Mutating a nanobody against a bacterial peptidyl-tRNA hydrolase

The target is a peptidyl-tRNA hydrolase from Bacillota, possibly one domain of the protein: MGHKRVCNDDGEGEIAVNEEIVQYYVVNRELSMSPGKLAAQAAHAATLTSVDLLQGDASQFPAPEYLQWFVEWYRGGMKKIVLKGAAGDLEKLVDLGFYPIRDGGLTEIPSGSLTVVSLPPMPKSKARSYVSGLSLC

The starting binder is a nanobody: QVQLQESGGGLVQAGGSLRLSCAASGSISGSLRLGWYRQAPGKLRELVAAIFINDVTYYADSVKGRFTISRDNAKNTVYLQMNSLKAEDTAVYYCNAFEVRLGEIYDYWGQGTQVTVSS

Residues are numbered sequentially along each chain, without an antibody numbering scheme. The site centres on a helical surface of the target that includes Pro64, Leu67, Gln68, Val71, Tyr74 and Arg75, with Leu54 nearby. The nanobody meets it mainly with its three binding loops, CDR1, CDR2 and CDR3, while its framework lies against the target's Glu14, Ile15 and Ala16. All structures and binding effects described here are computed, and none has been measured. Each design is built on the running best, initially the starting nanobody, and compared with it.

The first design changes leucine 32 to aspartate in CDR1, and it scores far below the running best. The binder's Leu32 rests against the target's Val71, whereas the mutant cannot be placed reliably on the target. A charged carboxylate probably makes a poor neighbour for valine, which cannot replace the hydrogen bonds it would lose to water.

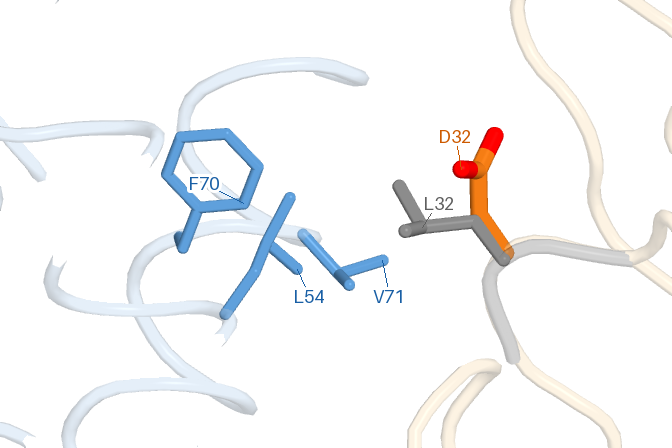
Leucine 32 to aspartate, overlaid on the earlier pose near Leu54, Phe70 and Val71, with the old side chain gray, the new one orange and target residues blue. Throughout, dashed lines are the polar contacts of just the one model drawn; a bond that most other predictions lack is treated as absent in the text.

Mutating tyrosine 58 to lysine in CDR2 is predicted to be very damaging. The tyrosine lies across the target's Pro64, Glu65 and Gln68, and with lysine no dependable complex emerges. Lysine might in principle pair with Glu65, but that prospect apparently does not make up for losing the ring.

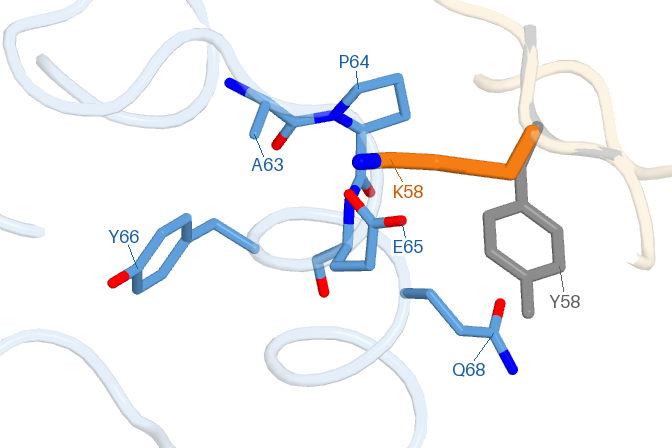
Tyrosine 58 to lysine, overlaid on the earlier pose near Pro64, Glu65 and Gln68.

Changing tyrosine 58 to methionine also brings a large predicted loss. The binding pose again becomes uncertain. Methionine is hydrophobic but flexible and narrow, which suggests that the target's Pro64 patch rewards a broad, flat side chain more than greasiness alone.

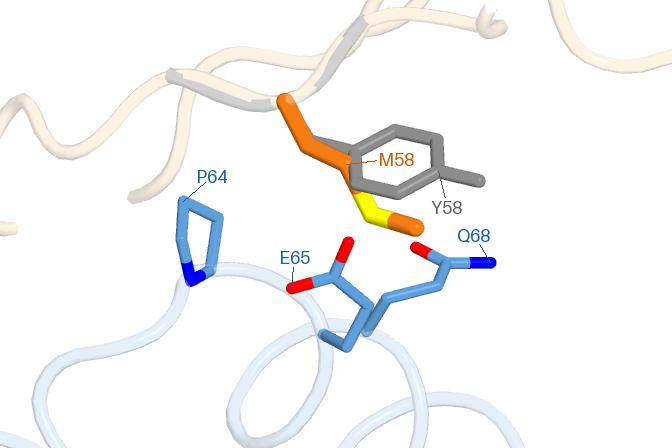
Tyrosine 58 to methionine, overlaid on the earlier pose near Pro64, Glu65 and Gln68.

A design combining leucine 32 to glycine with aspartate 107 to glutamate falls far below the running best. Glycine removes the side chain that touches the target's Val71, and glutamate lengthens the CDR3 acid that forms a salt bridge with the target's Arg75. With no trustworthy pose and two mutations at once, the blame cannot be divided.

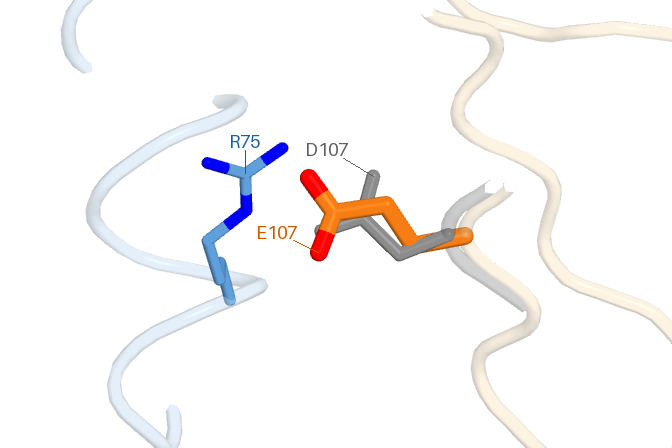
Aspartate 107 to glutamate, overlaid on the earlier pose beside Arg75.

Phenylalanine 52 to glutamate, in CDR2, gives a large predicted loss. The phenylalanine sits against the target's Leu67, Gln68 and Val71, and its replacement leaves no convincing arrangement of the two proteins. The likely cost is trading a ring for a charge on a mostly nonpolar patch.

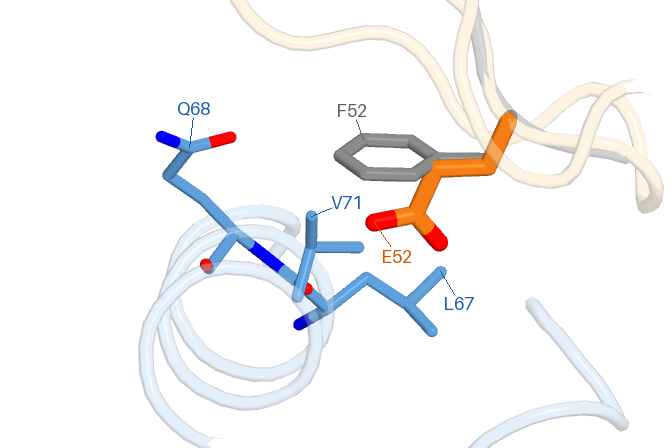
Phenylalanine 52 to glutamate, overlaid on the earlier pose near Leu67, Gln68 and Val71.

Pairing isoleucine 53 to glutamine with tyrosine 58 to serine is predicted to be severely damaging. The binder's Ile53 has no consistent target contact, while serine removes the ring from the target's Pro64, and the mutant has no reliable pose. The earlier results at position 58 make serine the likelier cause, although glutamine could disturb the loop.

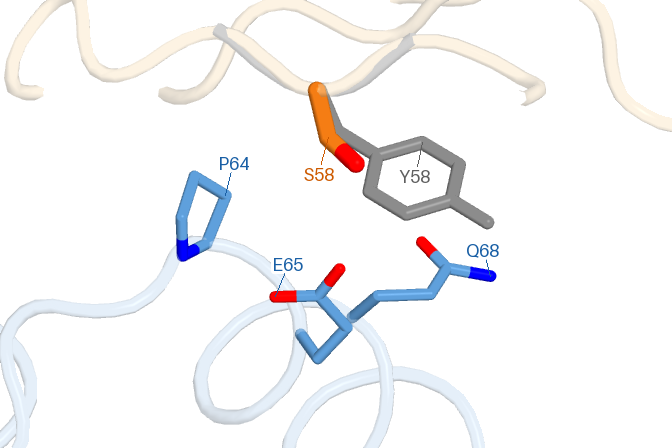
Tyrosine 58 to serine, overlaid on the earlier pose near Pro64, Glu65 and Gln68.

Isoleucine 105 to glutamine, in CDR3, scores above the running best. Isoleucine leans on the target's Tyr74 and Arg75. Glutamine still lies against Tyr74 and adds a hydrogen bond to its backbone, while the binder's main chain here pairs with that of the target's Arg5. An amide on a nonpolar stem can both pack and hydrogen-bond, which may explain the gain. Gln105 is carried forward.

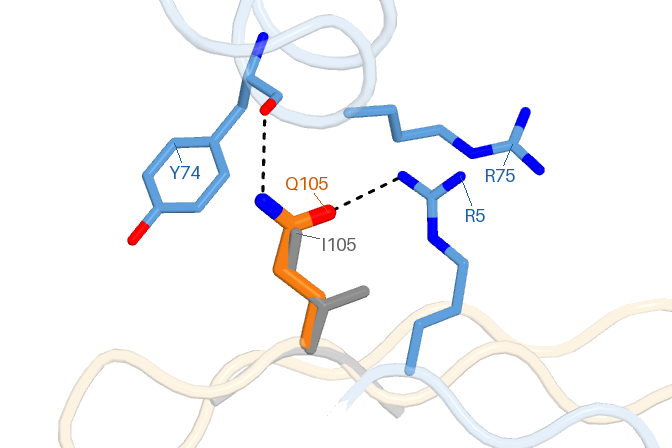
Isoleucine 105 to glutamine near Arg5, Tyr74 and Arg75, with the old binder overlaid on the new pose.

Reversing a CDR1 charge, arginine 33 to glutamate, is predicted to be advantageous. The arginine forms a salt bridge with the target's Glu72 but also sits close to the positive Arg75. Glutamate gives up Glu72 and bridges to Arg75, keeping the hydrogen bond to Gln68 and the contact with Val71. The binder's Asn96 also gains a hydrogen bond to Arg75. Turning repulsion into attraction plausibly accounts for the improvement, and Glu33 joins Gln105 in the running best.

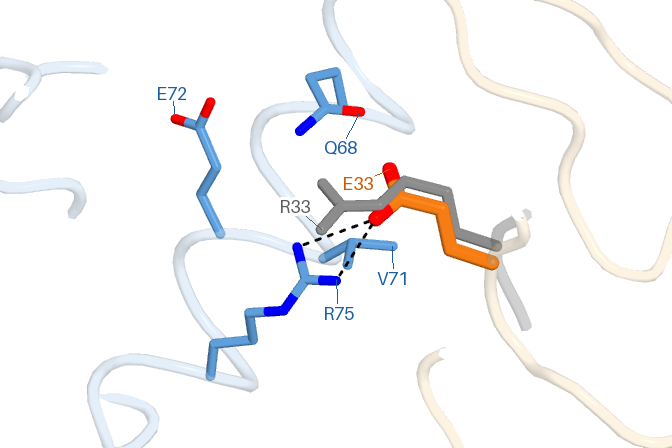
Arginine 33 to glutamate among Gln68, Val71, Glu72 and Arg75.

Leucine 32 to phenylalanine together with phenylalanine 52 to threonine scores far below the running best. Both original residues touch the target's Val71, and the double mutant yields no credible complex. Crowding at 32, a gap at 52 or both could be responsible.

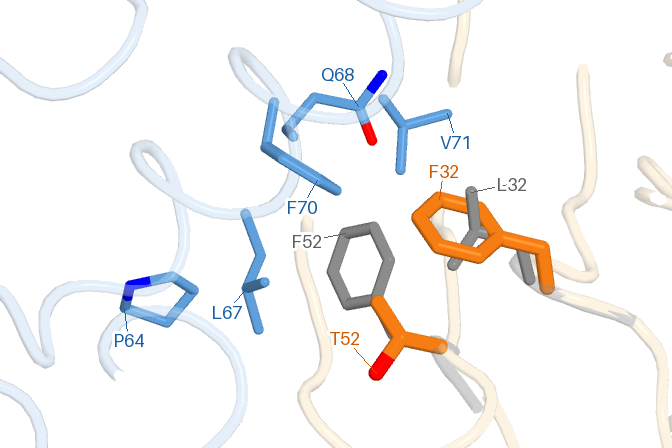
Leucine 32 to phenylalanine and phenylalanine 52 to threonine, overlaid on the earlier pose near Leu67, Gln68 and Val71.

With asparagine 54 to valine in CDR2, the result is a predicted loss. Asparagine hydrogen-bonds to the backbone of the target's Leu54, whereas valine only grazes Leu54, Gly56 and Leu67. New contacts appear elsewhere, from the binder's Val56 to the target's Gly56 and from the binder's Tyr106 to the target's Gly2 and His3, but they seem not to repay the lost bond.

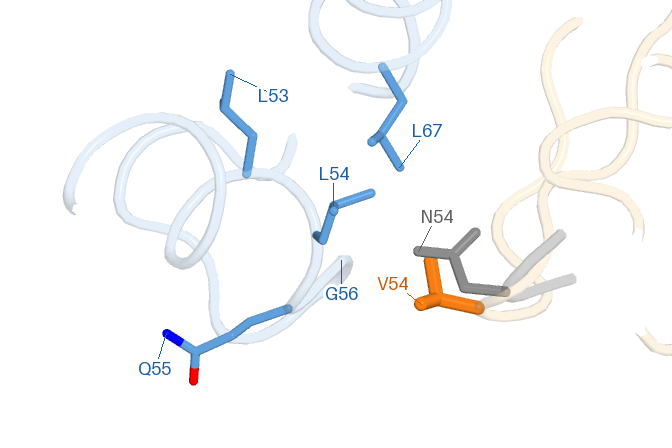
Asparagine 54 to valine near the target's Leu54, Gly56 and Leu67.

Glutamate 104 to arginine, in CDR3, scores below the running best. The glutamate only brushes the target's Lys4, and the arginine finds no lasting partner. These contacts explain little, though a positive charge may be unwelcome near the target's Lys4 and Arg5.

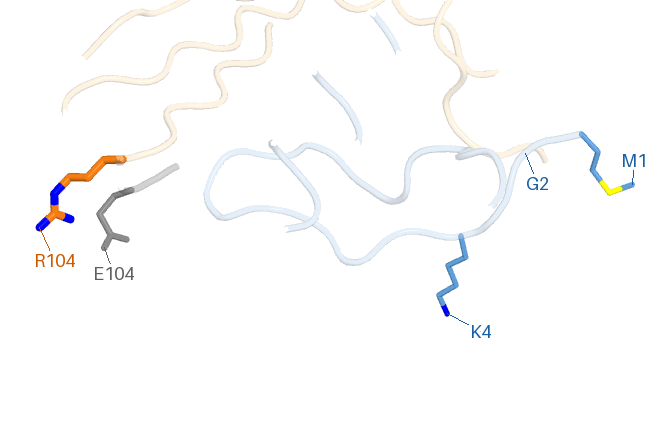
Glutamate 104 to arginine near Met1, Gly2 and Lys4.

Tyrosine 58 to asparagine is predicted to be damaging. Asparagine still touches the target's Pro64 and makes a hydrogen bond to Gln68, but the contact with Glu65 disappears. That bond appears to be worth less than the ring's wider coverage.

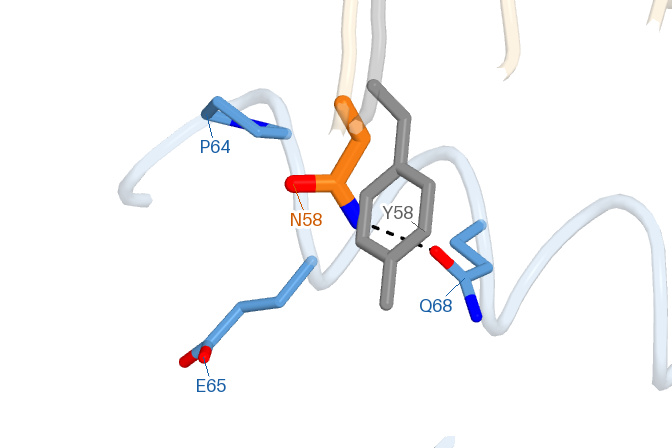
Tyrosine 58 to asparagine near Pro64, Glu65 and Gln68.

Combining glutamate 33 to tyrosine with glutamine 105 to valine produces a predicted loss. Tyrosine keeps contact with the target's Gln68 and Val71 but cannot form the salt bridge to Arg75. Valine loses the hydrogen bond to the Tyr74 backbone and merely skims the target's His3, Lys4 and Tyr74. Either missing polar interaction could matter.

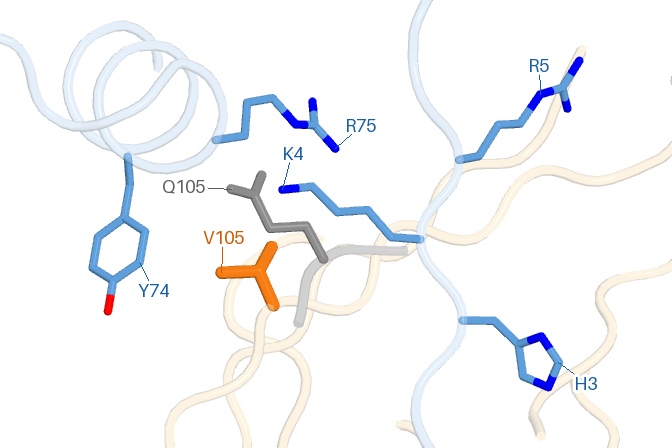
Glutamine 105 to valine near His3, Lys4, Tyr74 and Arg75.

Asparagine 96 to glutamate, in CDR3, scores below the running best. Its hydrogen bond to the target's Arg75 becomes a salt bridge, which on paper looks like an improvement. However, the binder's Glu33 and Asp107 already engage that arginine, so another acid may add more repulsion and burial cost than attraction.

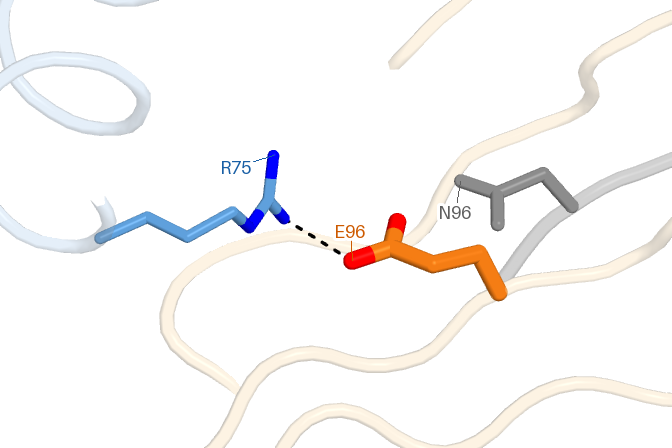
Asparagine 96 to glutamate beside Arg75.

Phenylalanine 98 to tryptophan plus aspartate 107 to glutamate, both in CDR3, is predicted to be highly damaging. In the running best, Phe98 nestles against the target's Val71, Tyr74 and Arg75. Asp107 bridges to the target's Arg5 and Arg75, and its backbone pairs with Val6 and Cys7. The mutant has no well-defined pose. Both replacements are larger and may not fit, but neither is tested alone.

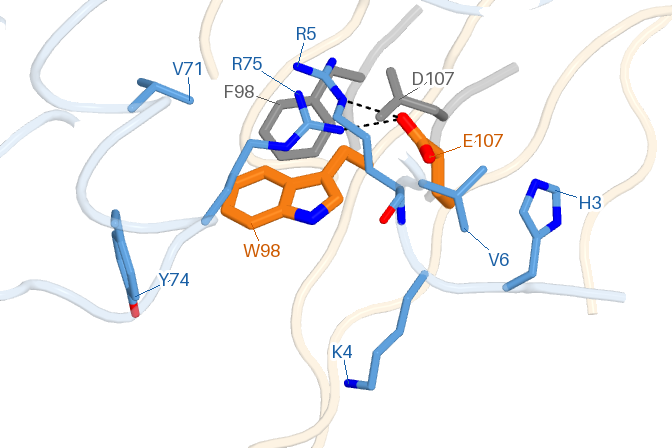
Phenylalanine 98 to tryptophan and aspartate 107 to glutamate near Arg5, Val71, Tyr74 and Arg75.

Phenylalanine 98 to tyrosine gives a predicted loss. The ring stays against the target's Val71 and Arg75 but loses Tyr74. That a single added hydroxyl has this effect suggests a snug site with little spare room.

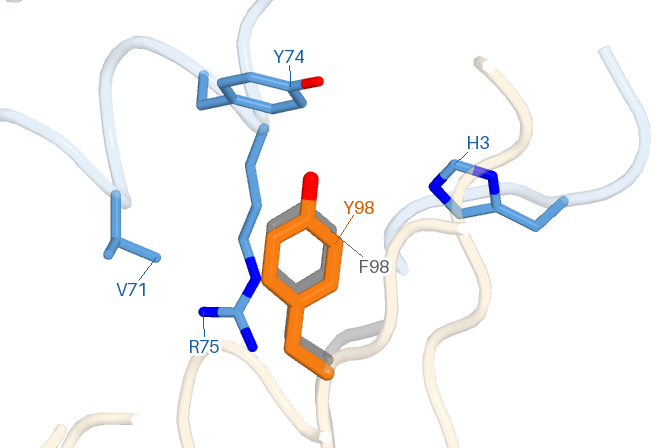
Phenylalanine 98 to tyrosine near Val71, Tyr74 and Arg75.

Tyrosine 58 to tryptophan together with leucine 102 to glycine scores above the running best. Tryptophan covers the same target residues as tyrosine, Pro64, Glu65 and Gln68, while CDR3 position 102 has no regular contact before or after. A broader ring would fit the pattern at 58, but glycine could help by changing the loop's shape, so neither can take sole credit. Both mutations are kept.

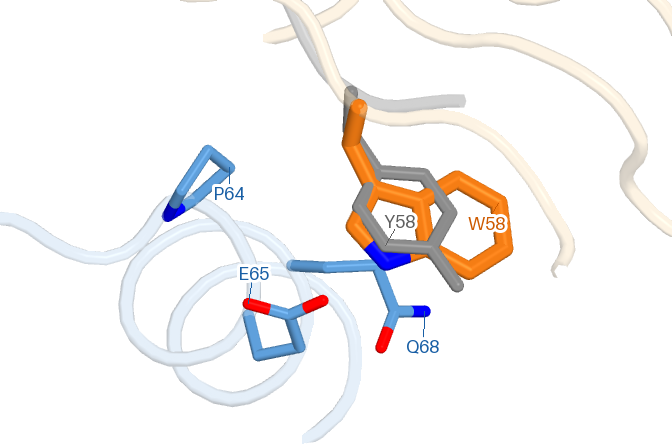
Tyrosine 58 to tryptophan near Pro64, Glu65 and Gln68.

That design is the best overall. It carries Glu33, Trp58, Gly102 and Gln105, scores far above the starting nanobody, and has a confidently predicted interface.

Its sequence is: QVQLQESGGGLVQAGGSLRLSCAASGSISGSLELGWYRQAPGKLRELVAAIFINDVTWYADSVKGRFTISRDNAKNTVYLQMNSLKAEDTAVYYCNAFEVRGGEQYDYWGQGTQVTVSS

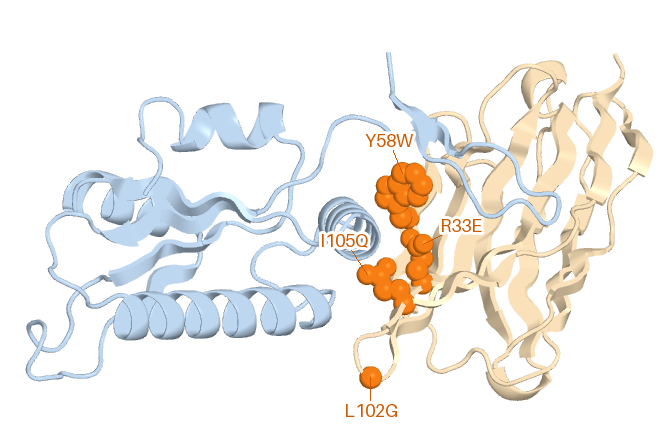
The final complex, with the target pale blue, the binder pale orange and the side chains that differ from the start as orange spheres.

The predictions favor a binder that covers the target's helical surface with well-fitted nonpolar side chains. That means leucine at 32 and phenylalanines at 52 and 98 around the target's Val71, and a large aromatic at 58 over Pro64. The binder's Val56 and Val100 add packing, and its framework residues Leu44, Arg45 and Trp109 hold the region around the target's Ile15, though none of these five is varied here.

Around this core, the predictions favor specific polar partners: the binder's Glu33, Asp107 and neutral Asn96 for the target's Arg75, and the amides of Asn54 and Gln105 for the backbones of the target's Leu54 and Tyr74. They argue against acids at 32 or 52, non-aromatic residues at 58, anything larger than phenylalanine at 98, arginine at 33 or 104, and a further acid at 96.